# Side-chain swaps in a minibinder against a TerB family protein

The target is a TerB family tellurite resistance protein from Myxococcota.

Target sequence: MKALNRQVFLALATVAWADGQLAPDERDGILQAARSAGFDDADVDALSKSIEAPVSLSSLDLRKLSALDRVFVYAMAEWLARIDNQLDPKEQVALDELGAFLMLSERVRTKARDAVQEIARLPTGNRPDRFDLVGLRSLLEQRM

Starting binder: MSREEREEEYYRRLLKILKKEAFSLEDLYLDAKELFGEEGAKDVGRAYEEALERAIDTQEKLFEAMERRRRSQ

Predicted complex (target, then binder):
Amino acid sequence: MKALNRQVFLALATVAWADGQLAPDERDGILQAARSAGFDDADVDALSKSIEAPVSLSSLDLRKLSALDRVFVYAMAEWLARIDNQLDPKEQVALDELGAFLMLSERVRTKARDAVQEIARLPTGNRPDRFDLVGLRSLLEQRM
Amino acid sequence: MSREEREEEYYRRLLKILKKEAFSLEDLYLDAKELFGEEGAKDVGRAYEEALERAIDTQEKLFEAMERRRRSQ
């Protein structure tokens, strides 16, 4: 997977912090996604420190994200919010706010959600270490 | 209403308008790609990108206005 901007993972943290806490499984999910995207140990350590406190969407620079990156972030946030098969109301609000911040229409958000569900239906696709992020990004690029 | 409150409200209203334009152009761009291919959709695609850039710029200004209002309270 070509280099993803660290802001992708900071944006994921805004959803993970939706209830005022960062659950260990959500933290691990974000860090594992960064490893799958090719972050080395130093970059993962820096990211881990950055997400130990809540991340504000207003601190992110949207111009550093490509059109595909914006959709991919939202898709990853949809997946992360569903790791335990339950969508907390505060997480739903955070997803809505993330989608609005990323300038994603409901049509595009629906496409992203559908793509996540297709990948998650694969064997062990609901596990952070086995979710096919490369396949997800490729699928989103085709369906843009 | 304070100046800071009026500035925030102005950018909220502007952003709502600009997002509506950008999303309408996005829908049209996606349809144009299906109907006419990438090359045939390039003019609509450029219009969409320009509308999106204006919406992004306005969102940044809205966040700045929200911060100024918060500091003034």
């Amino acid at each position: 997977m070509k280099a993803l901007n660290r802001q992708v993972f900071l944006a994921l943290a805004t959803v993970a912090w939706a209830d005022g806490q960062l659950a260990p499984d959500e933290r691990d999910g974000i860090l594992q996604a960064a490893r799958s995207a090719g972050f080395d140990d130093a970059d993962v350590d820096a990211l881990s420190k950055s997400i130990e406190a809540p991340v504000s969407l207003s601190s992110l620079d949207l111009r550093k994200l490509s059109a595909l990156d914006r959709v991919f972030v939202y898709a990853m946030a949809e997946w992360l919010a569903r790791i335990d098969n339950q969508l907390d109301p505060k997480e739903q609000v955070a997803l809505d706010e993330l989608g609005a911040f990323l300038m994603l229409s409901e049509r595009v958000r629906t496409k992203a959600r559908d793509a996540v569900q297709e990948i998650a239906r694969l064997p062990t696709g609901n596990r952070p270490d086995r979710f096919d992020l490369v396949g997800l990004r490729s699928l989103l690029e085709q369906r843009m | 209403m304070s100046r800071e409150e009026r500035e925030e409200e102005y950018y909220r209203r502007l952003l709502k308008i600009l997002k509506k334009e950008a999303f309408s152009l996005e829908d049209l761009y996606l349809d144009a790609k299906e109907l006419f291919g990438e090359e045939g959709a390039k003019d609509v695609g450029r219009a969409y990108e320009e509308a999106l850039e204006r919406a992004i710029d306005t969102q940044e200004k809205l966040f700045e206005a929200m911060e100024r209002r918060r500091r003034s309270q």

All structures and binding effects described here are computed, not measured.

## Glutamate 26 to lysine and glutamate 60 to isoleucine

With these swaps, the binder is predicted to grip the target worse. In helix 1, Glu26 hydrogen-bonds to target Ser105, whereas lysine only rests against target Val108. In helix 2, isoleucine removes the repulsion between Glu60 and target Asp61 but gives up a salt bridge to target Arg63. The lost polar pairings may outweigh the new packing, though neither swap is isolated. The starting sequence remains the working design.

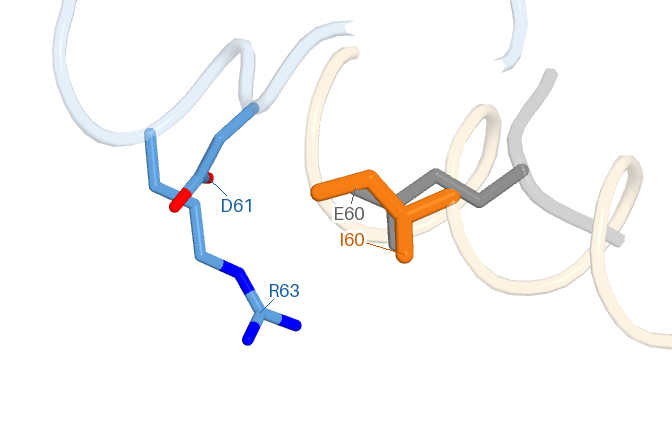
Glutamate 60 to isoleucine, with the old side chain gray, the new one orange, and target Asp61 and Arg63 blue. In every panel, a dashed line is a polar contact in that particular model; a bond that most other predictions lack is treated as absent in the text.

## Isoleucine 56 to tryptophan

The Trp56 variant is computed to engage the target about as strongly as the working design does. In helix 2, Ile56 lies against target Leu62 and Met103. The larger ring keeps Met103 and trades Leu62 for target Arg63, Arg70 and Leu102. The site seems to accept bulk without rewarding it, and isoleucine stays.

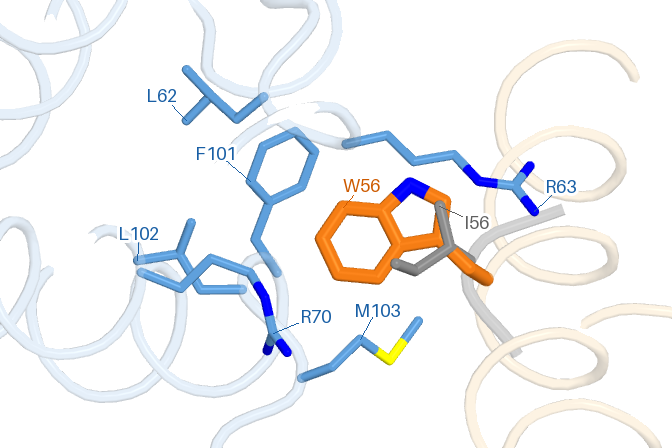
Isoleucine 56 to tryptophan, among target Leu62, Arg63, Arg70, Leu102 and Met103.

## Leucine 62 to tyrosine

This variant is expected to come out ahead of the working design. Neither side chain at binder position 62, in helix 2, touches the target steadily, so direct contact cannot explain the gain. Elsewhere, binder Glu26 gains contact with target Val108 and the Ser105 backbone, while binder Asp27 exchanges its salt bridge with target Arg107 for a hydrogen bond to Ser105. Tyrosine may alter how the helices sit. Tyr62 joins the working design.

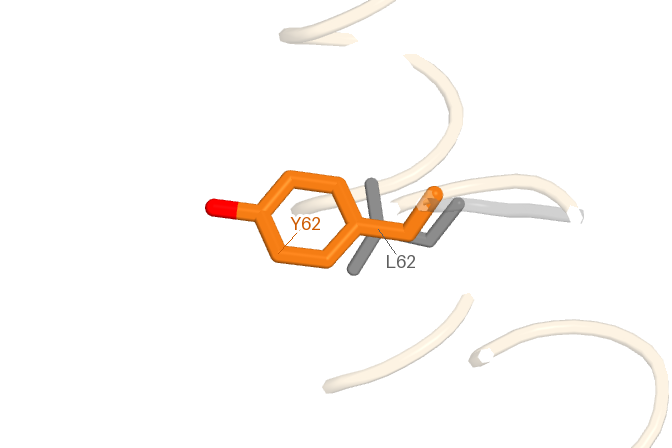
Leucine 62 to tyrosine in the binder, with no target residue near enough to draw.

## Alanine 22 to leucine

The Leu22 form is predicted to grip the target about as tightly. Leucine reaches from helix 1 to target Met103, which alanine does not. Binder Asp27 regains its salt bridge and binder Tyr48 bonds to target Arg70, but hydrogen bonds to target Ser105 are lost. These changes may cancel, and Ala22 stays.

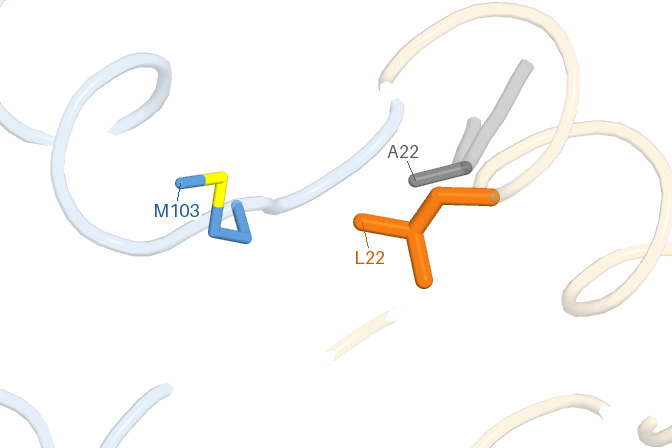
Alanine 22 to leucine, beside target Met103.

## Leucine 18 to alanine and isoleucine 56 to methionine

The takeaway for this pair is that predicted binding improves. Position 18, in helix 1, makes no lasting contact before or after. Met56 keeps the contacts isoleucine now has with target Leu62, Arg63 and Met103, and also reaches target Arg70. A long, flexible, nonpolar chain plausibly suits this patch, but the credit cannot be divided. Both swaps are carried forward.

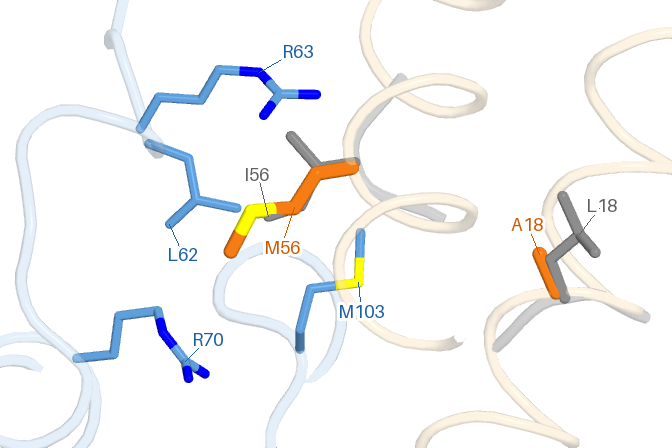
Isoleucine 56 to methionine and leucine 18 to alanine, with target Leu62, Arg63, Arg70 and Met103.

## Phenylalanine 23 to tyrosine and glutamate 53 to tryptophan

If these swaps are introduced, binding is expected to weaken sharply. In helix 1, Tyr23 covers target Met103, Leu104 and Ser105, as phenylalanine does. In helix 2, Trp53 replaces a salt bridge to target Arg63 with simple packing. Binder Asp27 also loses its contacts, and binder Met56 leaves target Met103. Either swap could be responsible, and neither is kept.

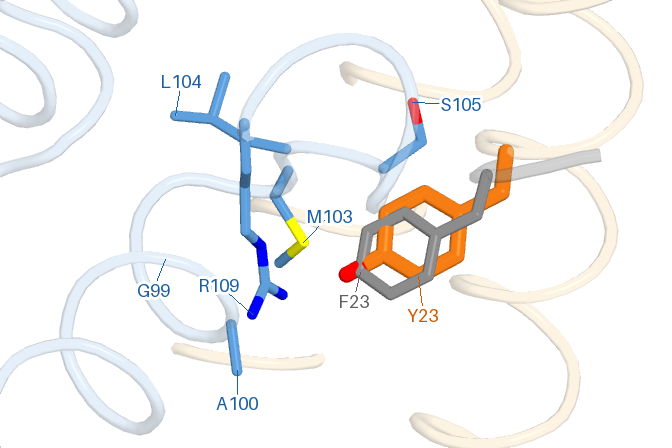
Phenylalanine 23 to tyrosine, near target Ala100, Met103, Leu104, Ser105 and Arg109.

## Leucine 30 to asparagine and glutamate 53 to lysine

With this pair, the modelled binder grips the target about the same. In helix 1, Leu30 leans on target Arg107, while asparagine only grazes target Val108. Lys53 loses the salt bridge to target Arg63 and finds no stable partner. Both original contacts therefore seem dispensable, but the working design is unchanged.

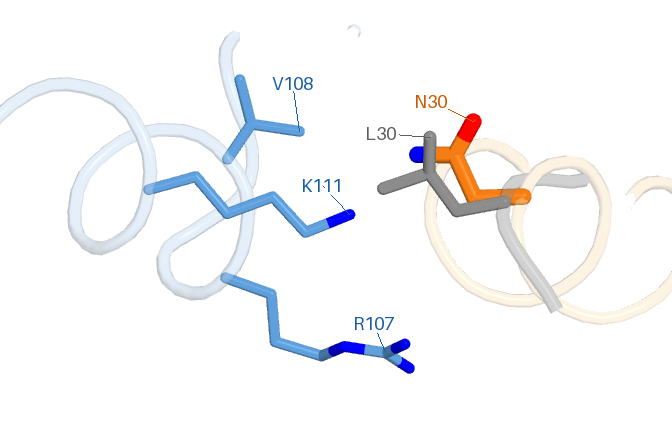
Leucine 30 to asparagine, facing target Arg107, Val108 and Lys111.

## Alanine 22 to leucine, alongside Ala18 and Met56

This Leu22 variant is computed to engage the target less strongly than the working design does. Leucine again reaches target Met103, but binder Asp27 lets go of target Ser105 and Arg107, and binder Met56 leaves target Arg70. This time no gains elsewhere offset the losses, which suggests that a swap's value depends on the surrounding sequence. Ala22 stays.

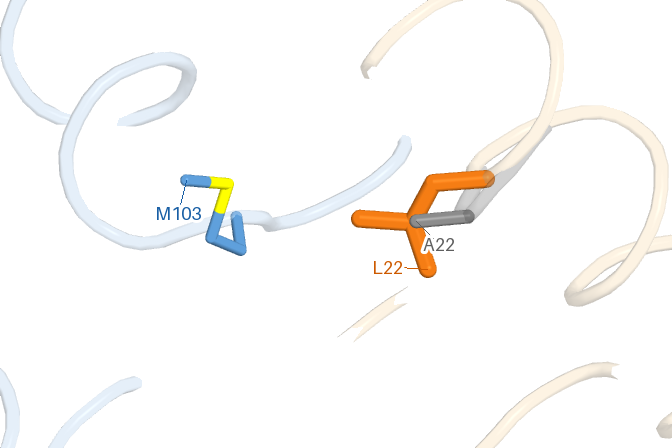
Alanine 22 to leucine, shown with target Met103.

## Phenylalanine 23 to tyrosine

Tested alone, this swap is predicted to fall far behind the working design. Both rings lie against target Met103, Leu104 and Ser105, so the contacts do not explain the drop. The added hydroxyl may be crowded, or buried without a partner. Tyr23 could by itself account for the earlier loss with Trp53, and Phe23 stays.

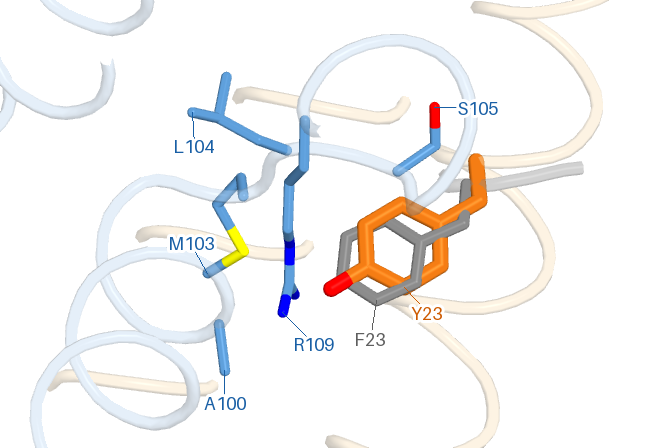
Phenylalanine 23 to tyrosine, beside target Met103, Leu104 and Ser105.

## Glutamine 59 to lysine

The Lys59 form is predicted to grip the target far less tightly. Gln59, in helix 2, hydrogen-bonds to the backbone of target Phe101 and nestles against that residue and target Met103. Lysine cannot be placed reliably, so its contacts are uncertain. A charge is probably costly among these nonpolar neighbors, and glutamine is retained.

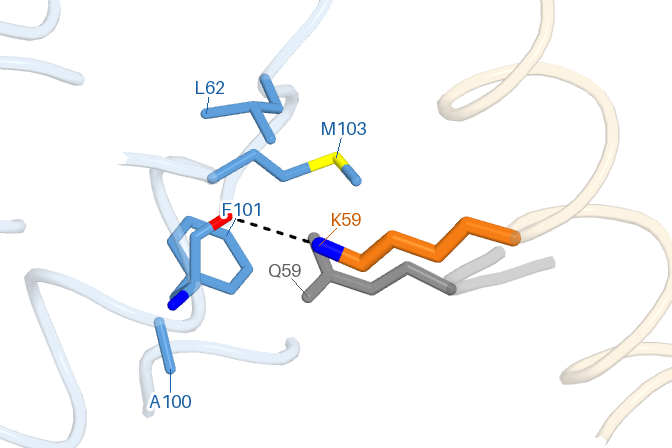
Glutamine 59 to lysine, among target Leu62, Ala100, Phe101 and Met103.

## Aspartate 27 to asparagine

For this swap, the takeaway is that computed binding deteriorates. Asp27, in helix 1, hydrogen-bonds to target Ser105 and lies against target Arg107. Asparagine has only a backbone hydrogen bond to Arg107. Since the two side chains are similar in size, the negative charge probably matters beside the arginine. Asp27 stays.

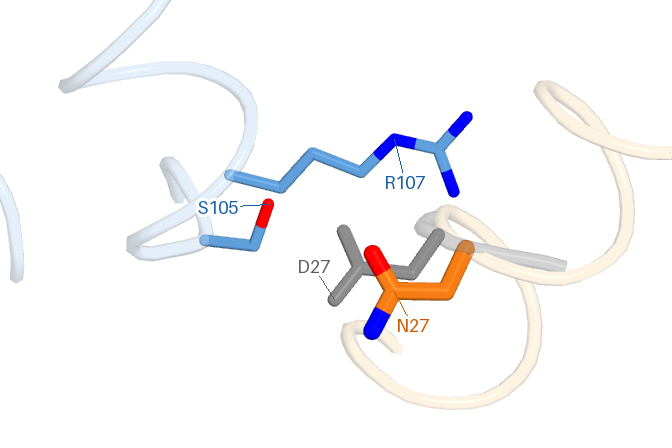
Aspartate 27 to asparagine, next to target Ser105 and Arg107.

## Leucine 30 to methionine and glutamine 59 to arginine

If this pair is introduced, binding is expected to weaken greatly. Met30 extends leucine's contact with target Arg107 to Val108 and Lys111, and Arg59 keeps glutamine's contacts. Binder Asp27 gains a salt bridge to Arg107 but leaves target Ser105, and binder Lys19 loses its bond to target Ala100. A penalty for charge at position 59 would fit the lysine result, although arginine is not tested alone. Neither swap is kept.

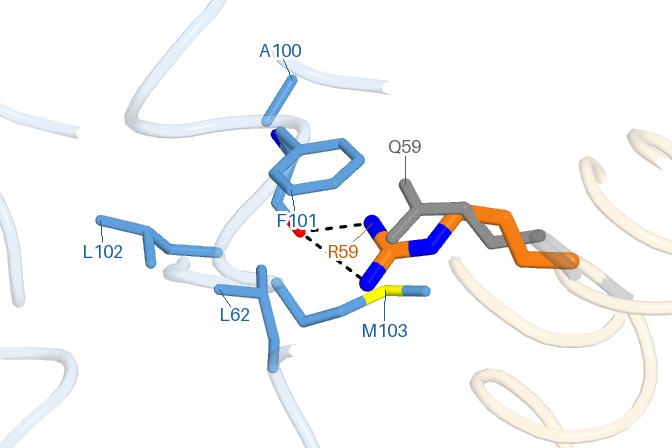
Glutamine 59 to arginine, near target Leu62, Phe101 and Met103.

## Glutamate 26 to glutamine

With glutamine here, the binder is predicted to grip the target better. Gln26 keeps the hydrogen bond to the target's Ser105 backbone and the contact with Val108, losing the bond to the serine side chain. Binder Leu30 gains target Lys111, while binder Met56 leaves target Arg70. A neutral amide may cost less to withdraw from water than a carboxylate of equal reach. Gln26 enters the working design.

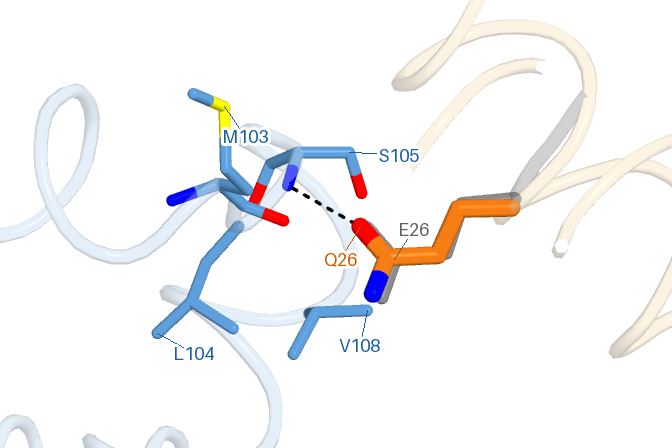
Glutamate 26 to glutamine, with target Met103, Leu104, Ser105 and Val108.

## Methionine 56 to threonine

This variant is expected to come out behind the working design. Threonine hydrogen-bonds to target Arg70 but gives up methionine's packing against target Leu62, Arg63 and Met103, and binder Glu53 loses its salt bridge. A short polar chain seems a poor fit for this patch, so Met56 stays.

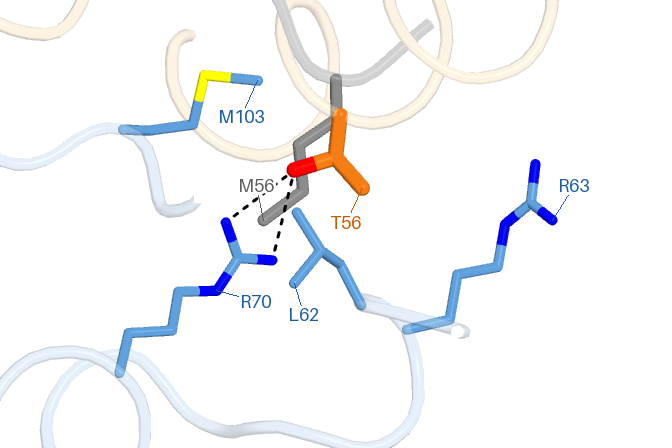
Methionine 56 to threonine, among target Leu62, Arg63, Arg70 and Met103.

## Glutamine 26 to asparagine

The Asn26 form is modelled as gripping the target less tightly. One carbon shorter, asparagine misses the backbone of target Ser105 and only brushes target Val108. The amide apparently needs enough reach to be useful, and Gln26 stays.

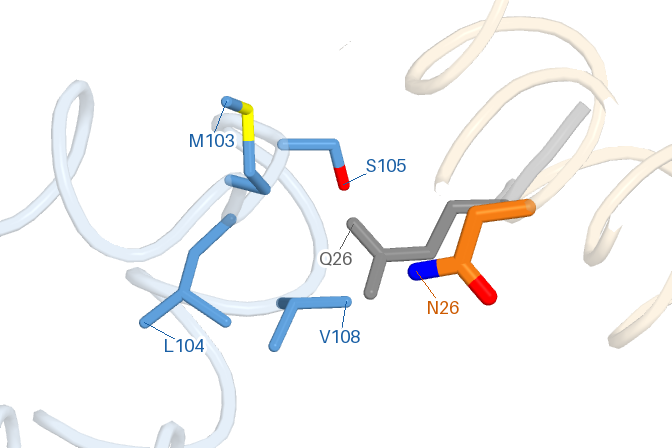
Glutamine 26 to asparagine, facing target Ser105 and Val108.

## Lysine 19 to methionine

Here the takeaway is that predicted binding holds steady. Methionine preserves this helix 1 position's packing against target Ala100 and Met103 but loses the hydrogen bond to the Ala100 backbone. That bond seems to add little on balance. The working design keeps Lys19.

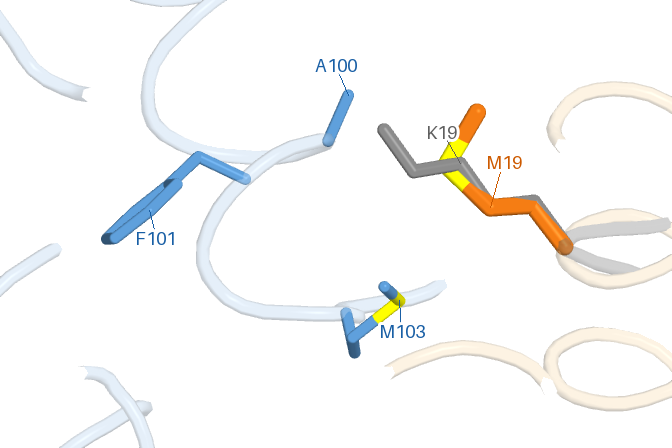
Lysine 19 to methionine, beside target Ala100, Phe101 and Met103.

## Lysine 19 to glutamine

If glutamine is introduced instead, binding is expected to stay about the same. It keeps the backbone bond to target Ala100 and the contact with target Met103, although packing against Ala100 is lost and some contacts shift elsewhere. Positive charge appears unnecessary here, but with no gain, Lys19 stays.

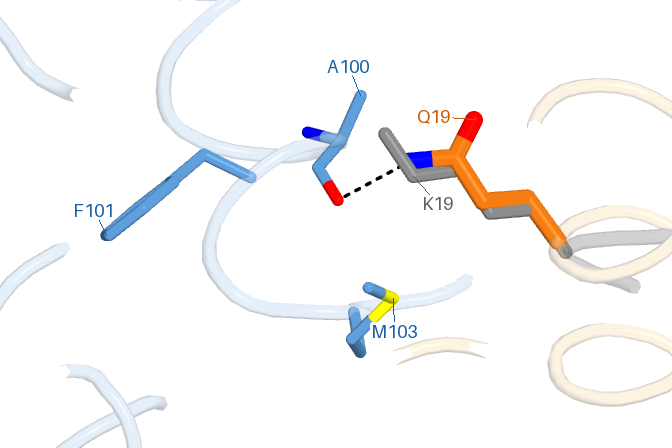
Lysine 19 to glutamine, with target Ala100, Phe101 and Met103.

## Glutamine 26 to glutamate and methionine 56 to isoleucine

With both starting residues restored, the binder is predicted to grip the target worse. Glu26 regains its bond to the side chain of target Ser105, Ile56 touches the same residues as methionine, and binder Leu30 loses target Lys111. The result agrees with the earlier preference for Gln26 but leaves methionine's advantage over isoleucine unproven. Neither reversal is kept.

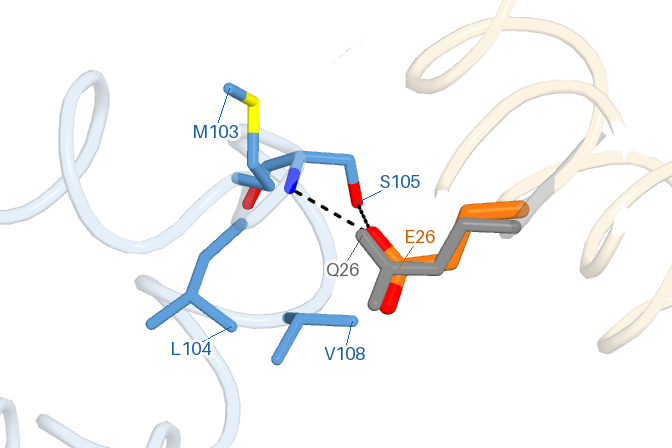
Glutamine 26 to glutamate, near target Met103, Leu104, Ser105 and Val108.

## What this target wants from a binder

The best design combines leucine 18 to alanine, glutamate 26 to glutamine, isoleucine 56 to methionine and leucine 62 to tyrosine. It is predicted to bind far better than the starting design, and its interface is modelled with confidence.

Final binder: MSREEREEEYYRRLLKIAKKEAFSLQDLYLDAKELFGEEGAKDVGRAYEEALERAMDTQEKYFEAMERRRRSQ

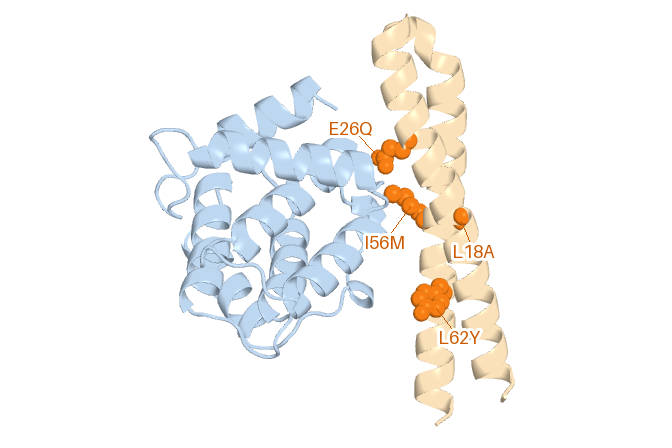
The final complex, with the target pale blue, the binder pale orange and the changed side chains as orange spheres.

The predictions favor two helices that meet around target Met103. The most sensitive binder positions tested are 23, which favors phenylalanine against target Met103 to Ser105, and 59, which favors a neutral glutamine bonded to the target's Phe101 backbone.

Around these, the models prefer glutamine at 26 to reach target Ser105, aspartate at 27 beside target Arg107, and a sizeable nonpolar chain such as methionine at 56. Binder positions 19, 30 and 53 appear more tolerant. Binder Tyr62 helps without steady target contact, while Ala18's own contribution is unknown.

The predictions argue most strongly against tyrosine at 23 and positive charge at 59, and also against asparagine at 26 or 27 and threonine at 56. Extra bulk, as leucine at 22 or tryptophan at 56, adds contact without improving predicted binding.